An aspartate stands among the largely hydrophobic side chains of a helix on the target, a copper chaperone from Sinomicrobium. An antibody Fv is modelled against this surface.

Target sequence: MKKEIPAIVEIFRTDITDPVRADICALVLSRHFPHAGIDFDLEDTDHILRIEDSDIDPEGIISVLKSMGITGDLL

Starting antibody: VH: QVQLQESGPGLVKPSQTLSLSCTVSGGPIIEDLVVWSWIRQYPGKGLEWIGYILNLEIIRYNPSLKSRITISQHTSENQFSLKLNSVTVADTAVYYCARAAYDGDDHGAFDIWGQGTMVTVSS VL: QSVLTQPPSASGSPGQSVTISCTGTSSEVGISDDVSWYQHHPGKAPKLIISERNKRPSGVPDRFSGSKSGNTASLTVSGLQAEDEAEYYCSSNGKKPAYVFGGGTKLTVL

Here is the predicted structure of the unmutated complex.
Amino acid sequence: MKKEIPAIVEIFRTDITDPVRADICALVLSRHFPHAGIDFDLEDTDHILRIEDSDIDPEGIISVLKSMGITGDLL
Amino acid sequence: QVQLQESGPGLVKPSQTLSLSCTVSGGPIIEDLVVWSWIRQYPGKGLEWIGYILNLEIIRYNPSLKSRITISQHTSENQFSLKLNSVTVADTAVYYCARAAYDGDDHGAFDIWGQGTMVTVSS
Amino acid sequence: QSVLTQPPSASGSPGQSVTISCTGTSSEVGISDDVSWYQHHPGKAPKLIISERNKRPSGVPDRFSGSKSGNTASLTVSGLQAEDEAEYYCSSNGKKPAYVFGGGTKLTVL
Repeated sequence: MKKEIPAIVEIFRTDITDPVRADICALVLSRHFPHAGIDFDLEDTDHILRIEDSDIDPEGIISVLKSMGITGDLL
Repeated sequence: QVQLQESGPGLVKPSQTLSLSCTVSGGPIIEDLVVWSWIRQYPGKGLEWIGYILNLEIIRYNPSLKSRITISQHTSENQFSLKLNSVTVADTAVYYCARAAYDGDDHGAFDIWGQGTMVTVSS
Repeated sequence: QSVLTQPPSASGSPGQSVTISCTGTSSEVGISDDVSWYQHHPGKAPKLIISERNKRPSGVPDRFSGSKSGNTASLTVSGLQAEDEAEYYCSSNGKKPAYVFGGGTKLTVL
């Protein structure tokens, strides 16, 4: 059922270094992209944000990050 | 204006579960950019962050206490709670609930605190 | 280190200035703008006096100021008054735990 439309995964480098900002960011992203899977890997030196959805707007994600004072780069 | 008030027993025996509630008045407990935290102060020592809950969905605990902590939000009572299992004398402290509100690009500091409740763990 | 380091005590005479230091790692203090300071009078709730390194919430006198250099944040209390006698705590965001506090500084007004 979940695979009738192939999921896309996009990986972003971020400057988020702490879990509180990551949690707030994940909540805000989930409001803008309610079907997205959102995961952070803050132990990675690139402070990875992983987005999984059937369709992803990388500029939209970067714009939401910027509104939160977060720098994000599509990898 | 938002105010916080802790409630719960002041005395708990070793090995029991410490249960505290924090009542939020003057505003809703469900807010997207607000973390609701528990913080404690040891006698004669500094403050230790216990954990927070964000919008029913995201819960984080201090790793030093993680195996013993449960934090929950209770929307109908406009409260959030702390349970700490298997307490010892080392858990004797003043327990505070606190709010941190975020306004975009900052993490927010704890701008609203309860008055604190002293919890003594004694046999 | 997982705990921010503060001197255990500080003192000054009325009208003087006192600076309280808060030292951590680069990630806790050095590159972070999340340093905050709390004033705690015994028996009362802690009160936020500085947020985001150097911002004063409404109602906090302008004689309280914050700054940061390297891995050390500083709280300066100028024009010292008797009611400034309290414990002062710094805080910053960490990774584990998500929030770290200093051990506190007892400020005495002589």

All structures and effects here come from a structure prediction model, with no binding measured. Numbering runs sequentially along each chain. Antibody residues are marked heavy-chain or light-chain, and all others belong to the target. Each variant is compared with the reference, the best design so far.

Problem: Heavy-chain Ile58, in CDR-H2, rests against the target's Asp23. Before I58F goes on an order sheet, is it predicted to hurt binding?

Solution: No, it helps greatly and becomes the reference. The phenylalanine keeps Asp23 and adds Ala26 and Leu27, while heavy-chain Arg60 gains Pro19. The broad ring probably covers nonpolar helix surface that isoleucine cannot reach.

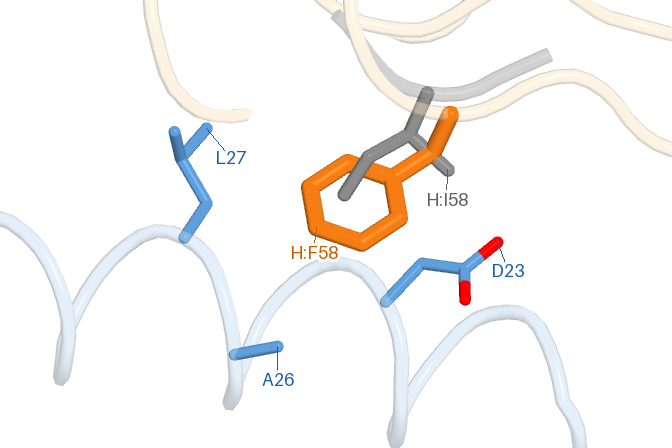
Heavy-chain I58F, with the old side chain gray, the new one orange, and the target's Asp23, Ala26 and Leu27 blue. Throughout, dashed lines are the polar contacts of just the one model drawn; only those that persist from model to model count as bonds in the text.

Problem: Heavy-chain Ala100, in CDR-H3, has no lasting target contact. Does A100L make the antibody a weaker binder in the model?

Solution: Yes, weaker. The leucine only grazes Val20. Heavy-chain Val35 gains Ile24, but heavy-chain Tyr102 loses Val20, suggesting that the added bulk disturbs its neighbors.

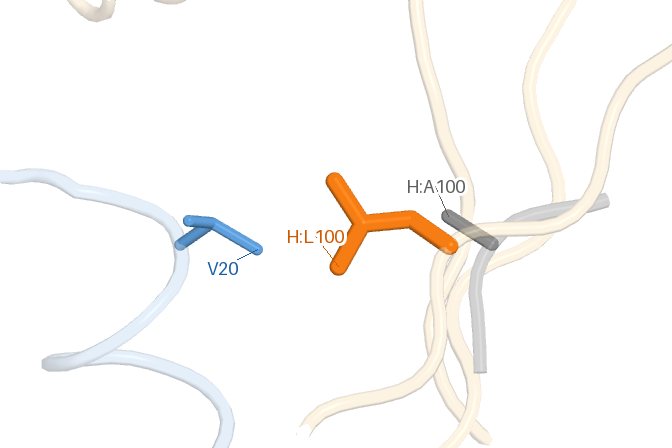
Heavy-chain A100L beside the target's Val20.

Problem: In CDR-L3, light-chain Lys95 brushes Thr17, Pro19 and Leu42, and light-chain Tyr99 packs against Val20. Is predicted binding lost with K95G and Y99R?

Solution: Yes, it declines sharply. The arginine keeps Val20 and forms a salt bridge with Asp18, but the glycine makes no stable contact and heavy-chain Arg60 loses Pro19. Either replacement could be responsible.

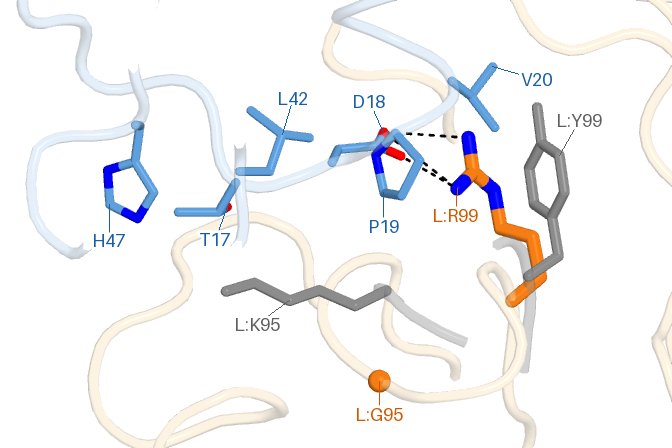
Light-chain K95G and Y99R near the target's Asp18, Pro19, Val20 and Leu42.

Problem: Heavy-chain Leu33, in CDR-H1, touches Ile24, and light-chain Asn93 hydrogen-bonds to Asp18. Would ordering L33Y with N93H hurt predicted binding?

Solution: No, it helps, and both enter the reference. The tyrosine spans Ile24, Val28 and Met68, while the histidine lies against Asp18 and Val20 without the hydrogen bond. Wider nonpolar coverage may outweigh that loss and a broken salt bridge between light-chain Lys96 and Glu43, though neither replacement can claim the credit alone.

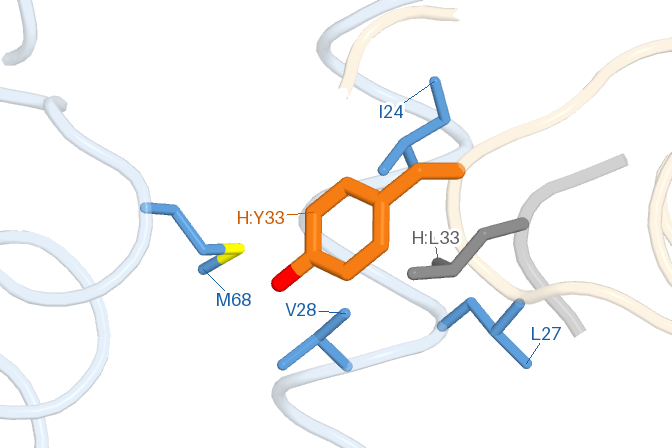
Heavy-chain L33Y among the target's Ile24, Leu27, Val28 and Met68.

Problem: Heavy-chain Tyr33 covers that nonpolar patch, and heavy-chain Arg60 touches Pro19 and forms a salt bridge with Asp23. Do Y33M and R60L make a weaker predicted binder?

Solution: Yes, much weaker. The methionine retains only Ile24 and the leucine only Pro19. Reduced packing and the missing charge pair may both contribute.

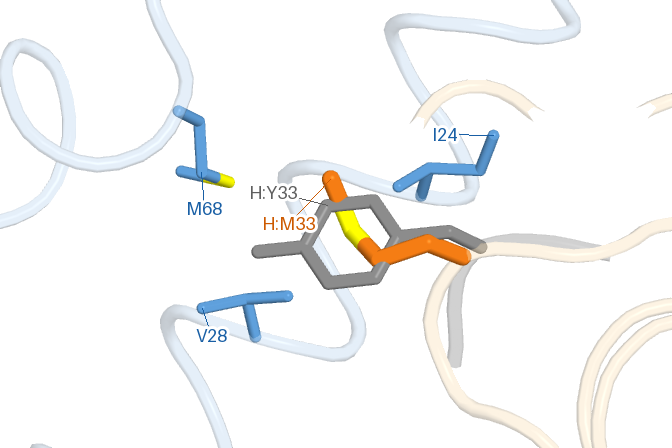
Heavy-chain Y33M with the target's Ile24, Val28 and Met68.

Problem: Light-chain Tyr99 sits against Val20. Is modelled binding lost with Y99R on its own?

Solution: Yes, it declines. The arginine pairs with Asp18 and leaves Val20. Since the earlier arginine variant fares poorly even with Val20 retained, this position probably suits an aromatic ring better than a flexible, charged side chain.

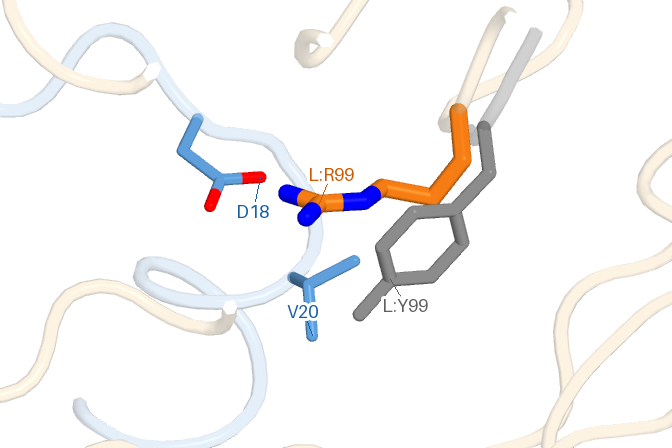
Light-chain Y99R near the target's Asp18 and Val20.

Problem: Light-chain Gly94 just reaches Pro19. Before G94D is ordered, should we expect it to hurt binding?

Solution: Yes, predicted binding suffers. The aspartate also just reaches Pro19, so the contacts offer no explanation. A negative charge near Asp18, or the loss of glycine's flexibility, might be unfavorable.

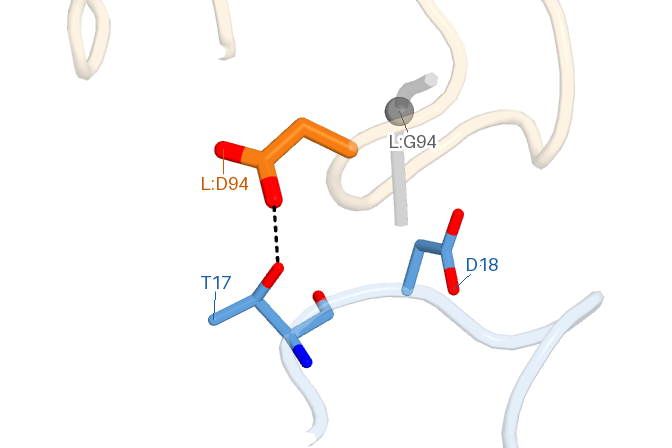
Light-chain G94D near the target's Thr17 and Asp18, with the old binder laid onto the new pose.

Problem: Heavy-chain Tyr102 lies against Val20, Arg21 and Ile24. Does Y102W weaken the computed binding?

Solution: Yes, it does. The tryptophan keeps Arg21 and Ile24 but trades Val20 for Met68. That exchange alone says little; the larger ring may simply fit less well.

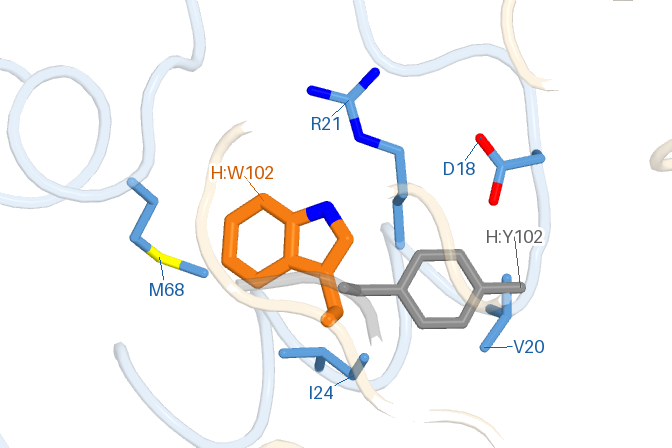
Heavy-chain Y102W among the target's Val20, Arg21, Ile24 and Met68.

Problem: Heavy-chain Tyr52 touches Val20 and hydrogen-bonds to Asp23, while light-chain Gly94 skims Pro19. Is predicted binding lost with Y52W and G94I?

Solution: Yes, it falls steeply. The model finds no reliable placement for the antibody, so new contacts cannot be read. Both replacements add bulk, and crowding is one possibility.

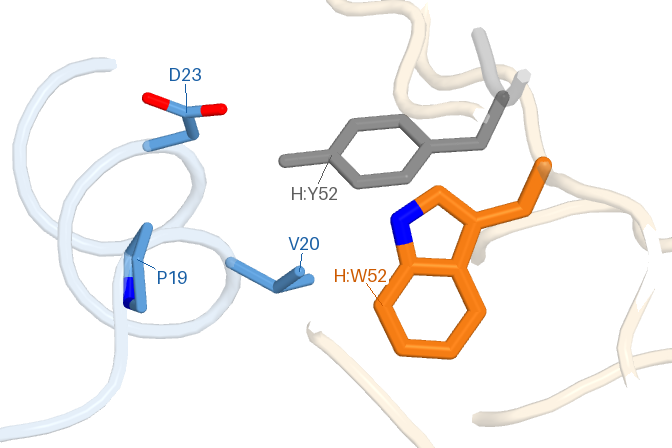
Heavy-chain Y52W with the target's Pro19, Val20 and Asp23.

Problem: Heavy-chain Phe58 covers Asp23, Ala26 and Leu27, and light-chain Tyr99 covers Val20. Would putting F58I and Y99V on the order hurt predicted binding?

Solution: Yes, it suffers badly. The isoleucine reaches only Asp23, and the valine hardly meets Val20. Undoing the earlier phenylalanine gain probably explains much of this, leaving the valine's share uncertain.

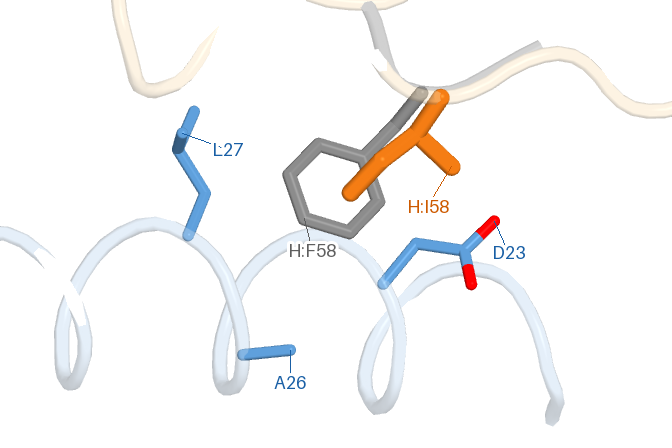
Heavy-chain F58I beside the target's Asp23, Ala26 and Leu27.

Problem: Heavy-chain Tyr33 contacts Ile24, Val28 and Met68, and heavy-chain Arg60 contacts Pro19 and Asp23. Do Y33W and R60I make a weaker binder in the model?

Solution: Yes, far weaker, with no trustworthy arrangement of the complex. Isoleucine cannot form the salt bridge and tryptophan may be oversized, but their effects cannot be separated.

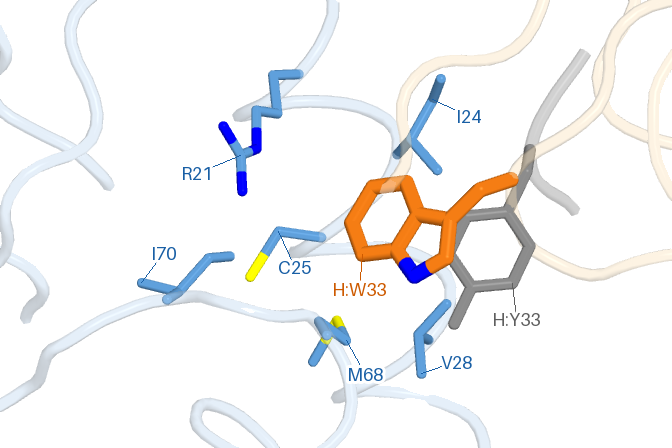
Heavy-chain Y33W near the target's Ile24, Val28, Met68 and Ile70.

Problem: Heavy-chain Tyr52 engages Val20 and Asp23, and in this reference light-chain Lys95 hydrogen-bonds to the backbone of Leu42. Is computed binding lost with Y52W and K95S?

Solution: Yes, it drops markedly. The antibody shifts, the tryptophan moves to Ile24 and Leu27, and the serine holds no contact. Heavy-chain Gly104 gains backbone hydrogen bonds with Ser67 and Gly69, but packing along the helix is lost elsewhere. Both Y52W variants fare badly, which casts suspicion on tryptophan without isolating it.

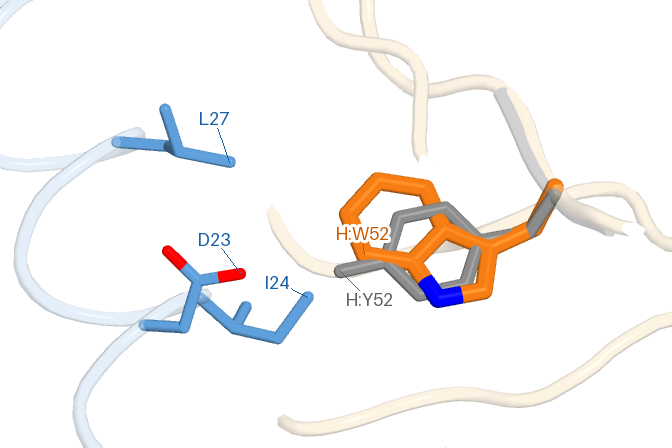
Heavy-chain Y52W near the target's Asp23, Ile24 and Leu27, with the old binder laid onto the new pose.

Problem: Heavy-chain Tyr33 rests on Ile24, Val28 and Met68, while heavy-chain Tyr52 meets Val20 and Asp23. Before ordering Y33F with Y52F, which removes both hydroxyls, do we predict harm to binding?

Solution: Yes, a great deal. Heavy-chain Phe52 keeps Val20 but cannot hydrogen-bond to Asp23, and heavy-chain Phe33 loses Ile24. Neighboring contacts with Asp23 and Leu27 also disappear, so a hydroxyl may help position the loops.

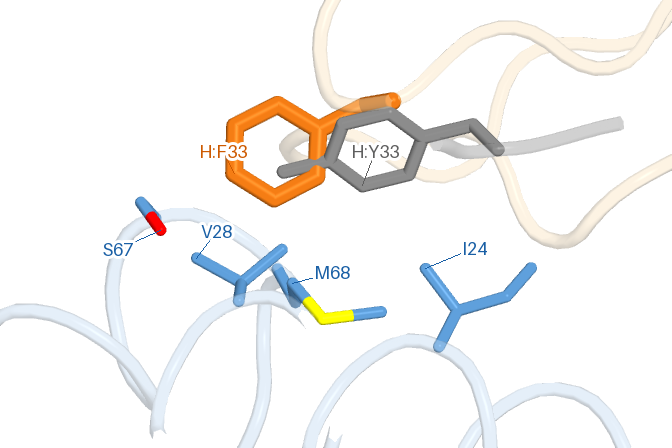
Heavy-chain Y33F with the target's Ile24, Val28, Ser67 and Met68.

Problem: Heavy-chain Tyr33 spans Ile24, Val28 and Met68. Does Y33F alone make a weaker predicted binder?

Solution: No, binding is essentially unchanged, and the reference keeps tyrosine. The phenylalanine holds Ile24 and Val28, though not Met68. This hydroxyl appears dispensable, which points to the one on heavy-chain Tyr52 as the likely cause of the preceding loss.

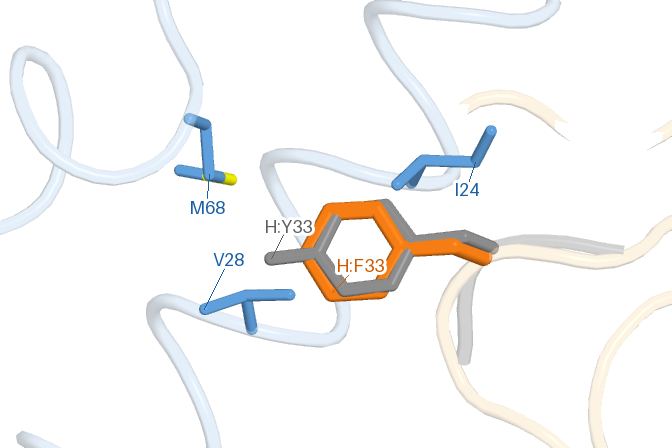
Heavy-chain Y33F beside the target's Ile24, Val28 and Met68.

Problem: Heavy-chain Arg60 lies against Pro19 and pairs with Asp23. Is modelled binding lost with R60T?

Solution: Yes, it declines. The threonine hydrogen-bonds to Asp23 but gives up the salt bridge and Pro19. Together with the leucine and isoleucine variants, this suggests that arginine's charge and reach both matter.

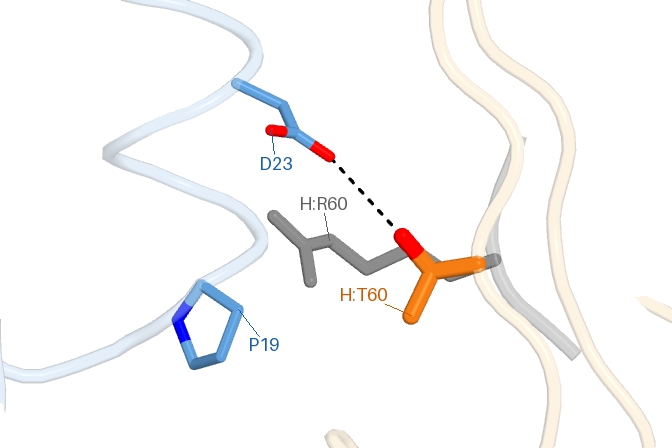
Heavy-chain R60T with the target's Pro19 and Asp23.

Problem: Heavy-chain Glu57 grazes Leu27, and heavy-chain Gly108, in CDR-H3, makes no regular contact. Would ordering E57R with G108V hurt predicted binding?

Solution: No, it helps, and both join the reference. The arginine only brushes Leu27 and Ser30, while the valine packs against Val20 and Arg21. Heavy-chain Tyr102 leaves Val20 for Met68 and hydrogen-bonds to its backbone. Filling space beside Val20 is a plausible reason, but the charge reversal may contribute too.

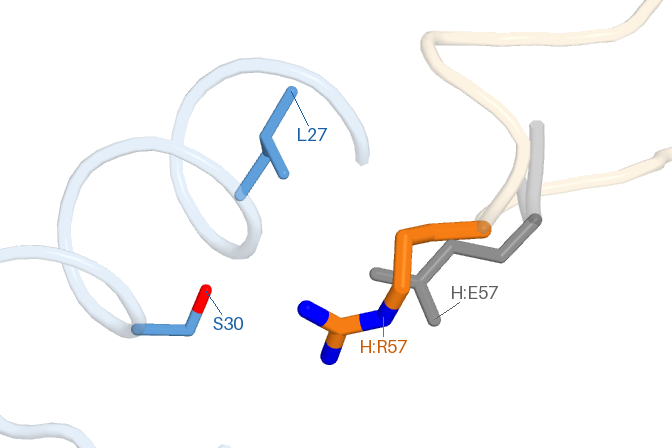
Heavy-chain E57R near the target's Leu27 and Ser30.

Problem: Light-chain Ile31, in CDR-L1, has no persistent contact with the target. Does I31P make a weaker binder in the model?

Solution: No, binding is about the same, and the reference stands. The proline also stays clear of the target, which probably explains the tolerance.

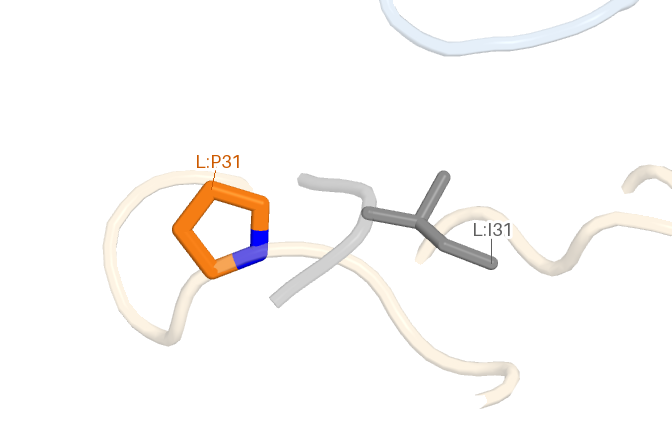
Light-chain I31P, with the old binder laid onto the new pose and no target residue close enough to draw.

The best design carries heavy-chain L33Y, E57R, I58F and G108V with light-chain N93H. It is predicted to bind far better than the starting antibody, through a confidently modelled interface.

Final antibody: VH: QVQLQESGPGLVKPSQTLSLSCTVSGGPIIEDYVVWSWIRQYPGKGLEWIGYILNLRFIRYNPSLKSRITISQHTSENQFSLKLNSVTVADTAVYYCARAAYDGDDHVAFDIWGQGTMVTVSS VL: QSVLTQPPSASGSPGQSVTISCTGTSSEVGISDDVSWYQHHPGKAPKLIISERNKRPSGVPDRFSGSKSGNTASLTVSGLQAEDEAEYYCSSHGKKPAYVFGGGTKLTVL

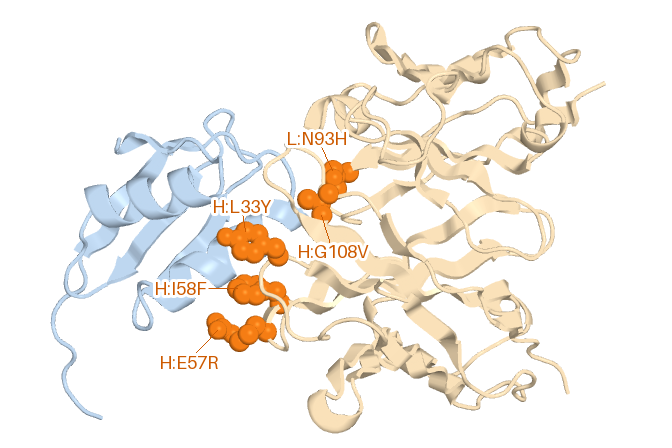
The final complex, with the target pale blue, the binder pale orange, and side chains that differ from the start as orange spheres.

The predictions favor a binder that gives Asp23 polar partners and covers the hydrophobic surface around it. Heavy-chain Tyr52 supplies a hydroxyl and heavy-chain Arg60 a long, positive side chain. Phenylalanine at heavy-chain 58 covers Ala26 and Leu27 alongside heavy-chain Leu54, and either tyrosine or phenylalanine at heavy-chain 33 covers Ile24 and Val28. Around Val20 and Arg21, the favored set is light-chain His93 and Tyr99 with heavy-chain Tyr102 and Val108. At the edges, heavy-chain Asp32, heavy-chain Asp106 and light-chain Lys95 pair with Arg31, Arg21 and Glu43, respectively.

The predictions discourage removing either polar partner of Asp23, replacing the contacting rings with aliphatic side chains, or trading light-chain Tyr99 for a salt bridge. They also favor keeping heavy-chain 100 and light-chain 94 small, and avoiding tryptophan at heavy-chain 102 and probably at heavy-chain 33 and 52, where it appears only in paired replacements.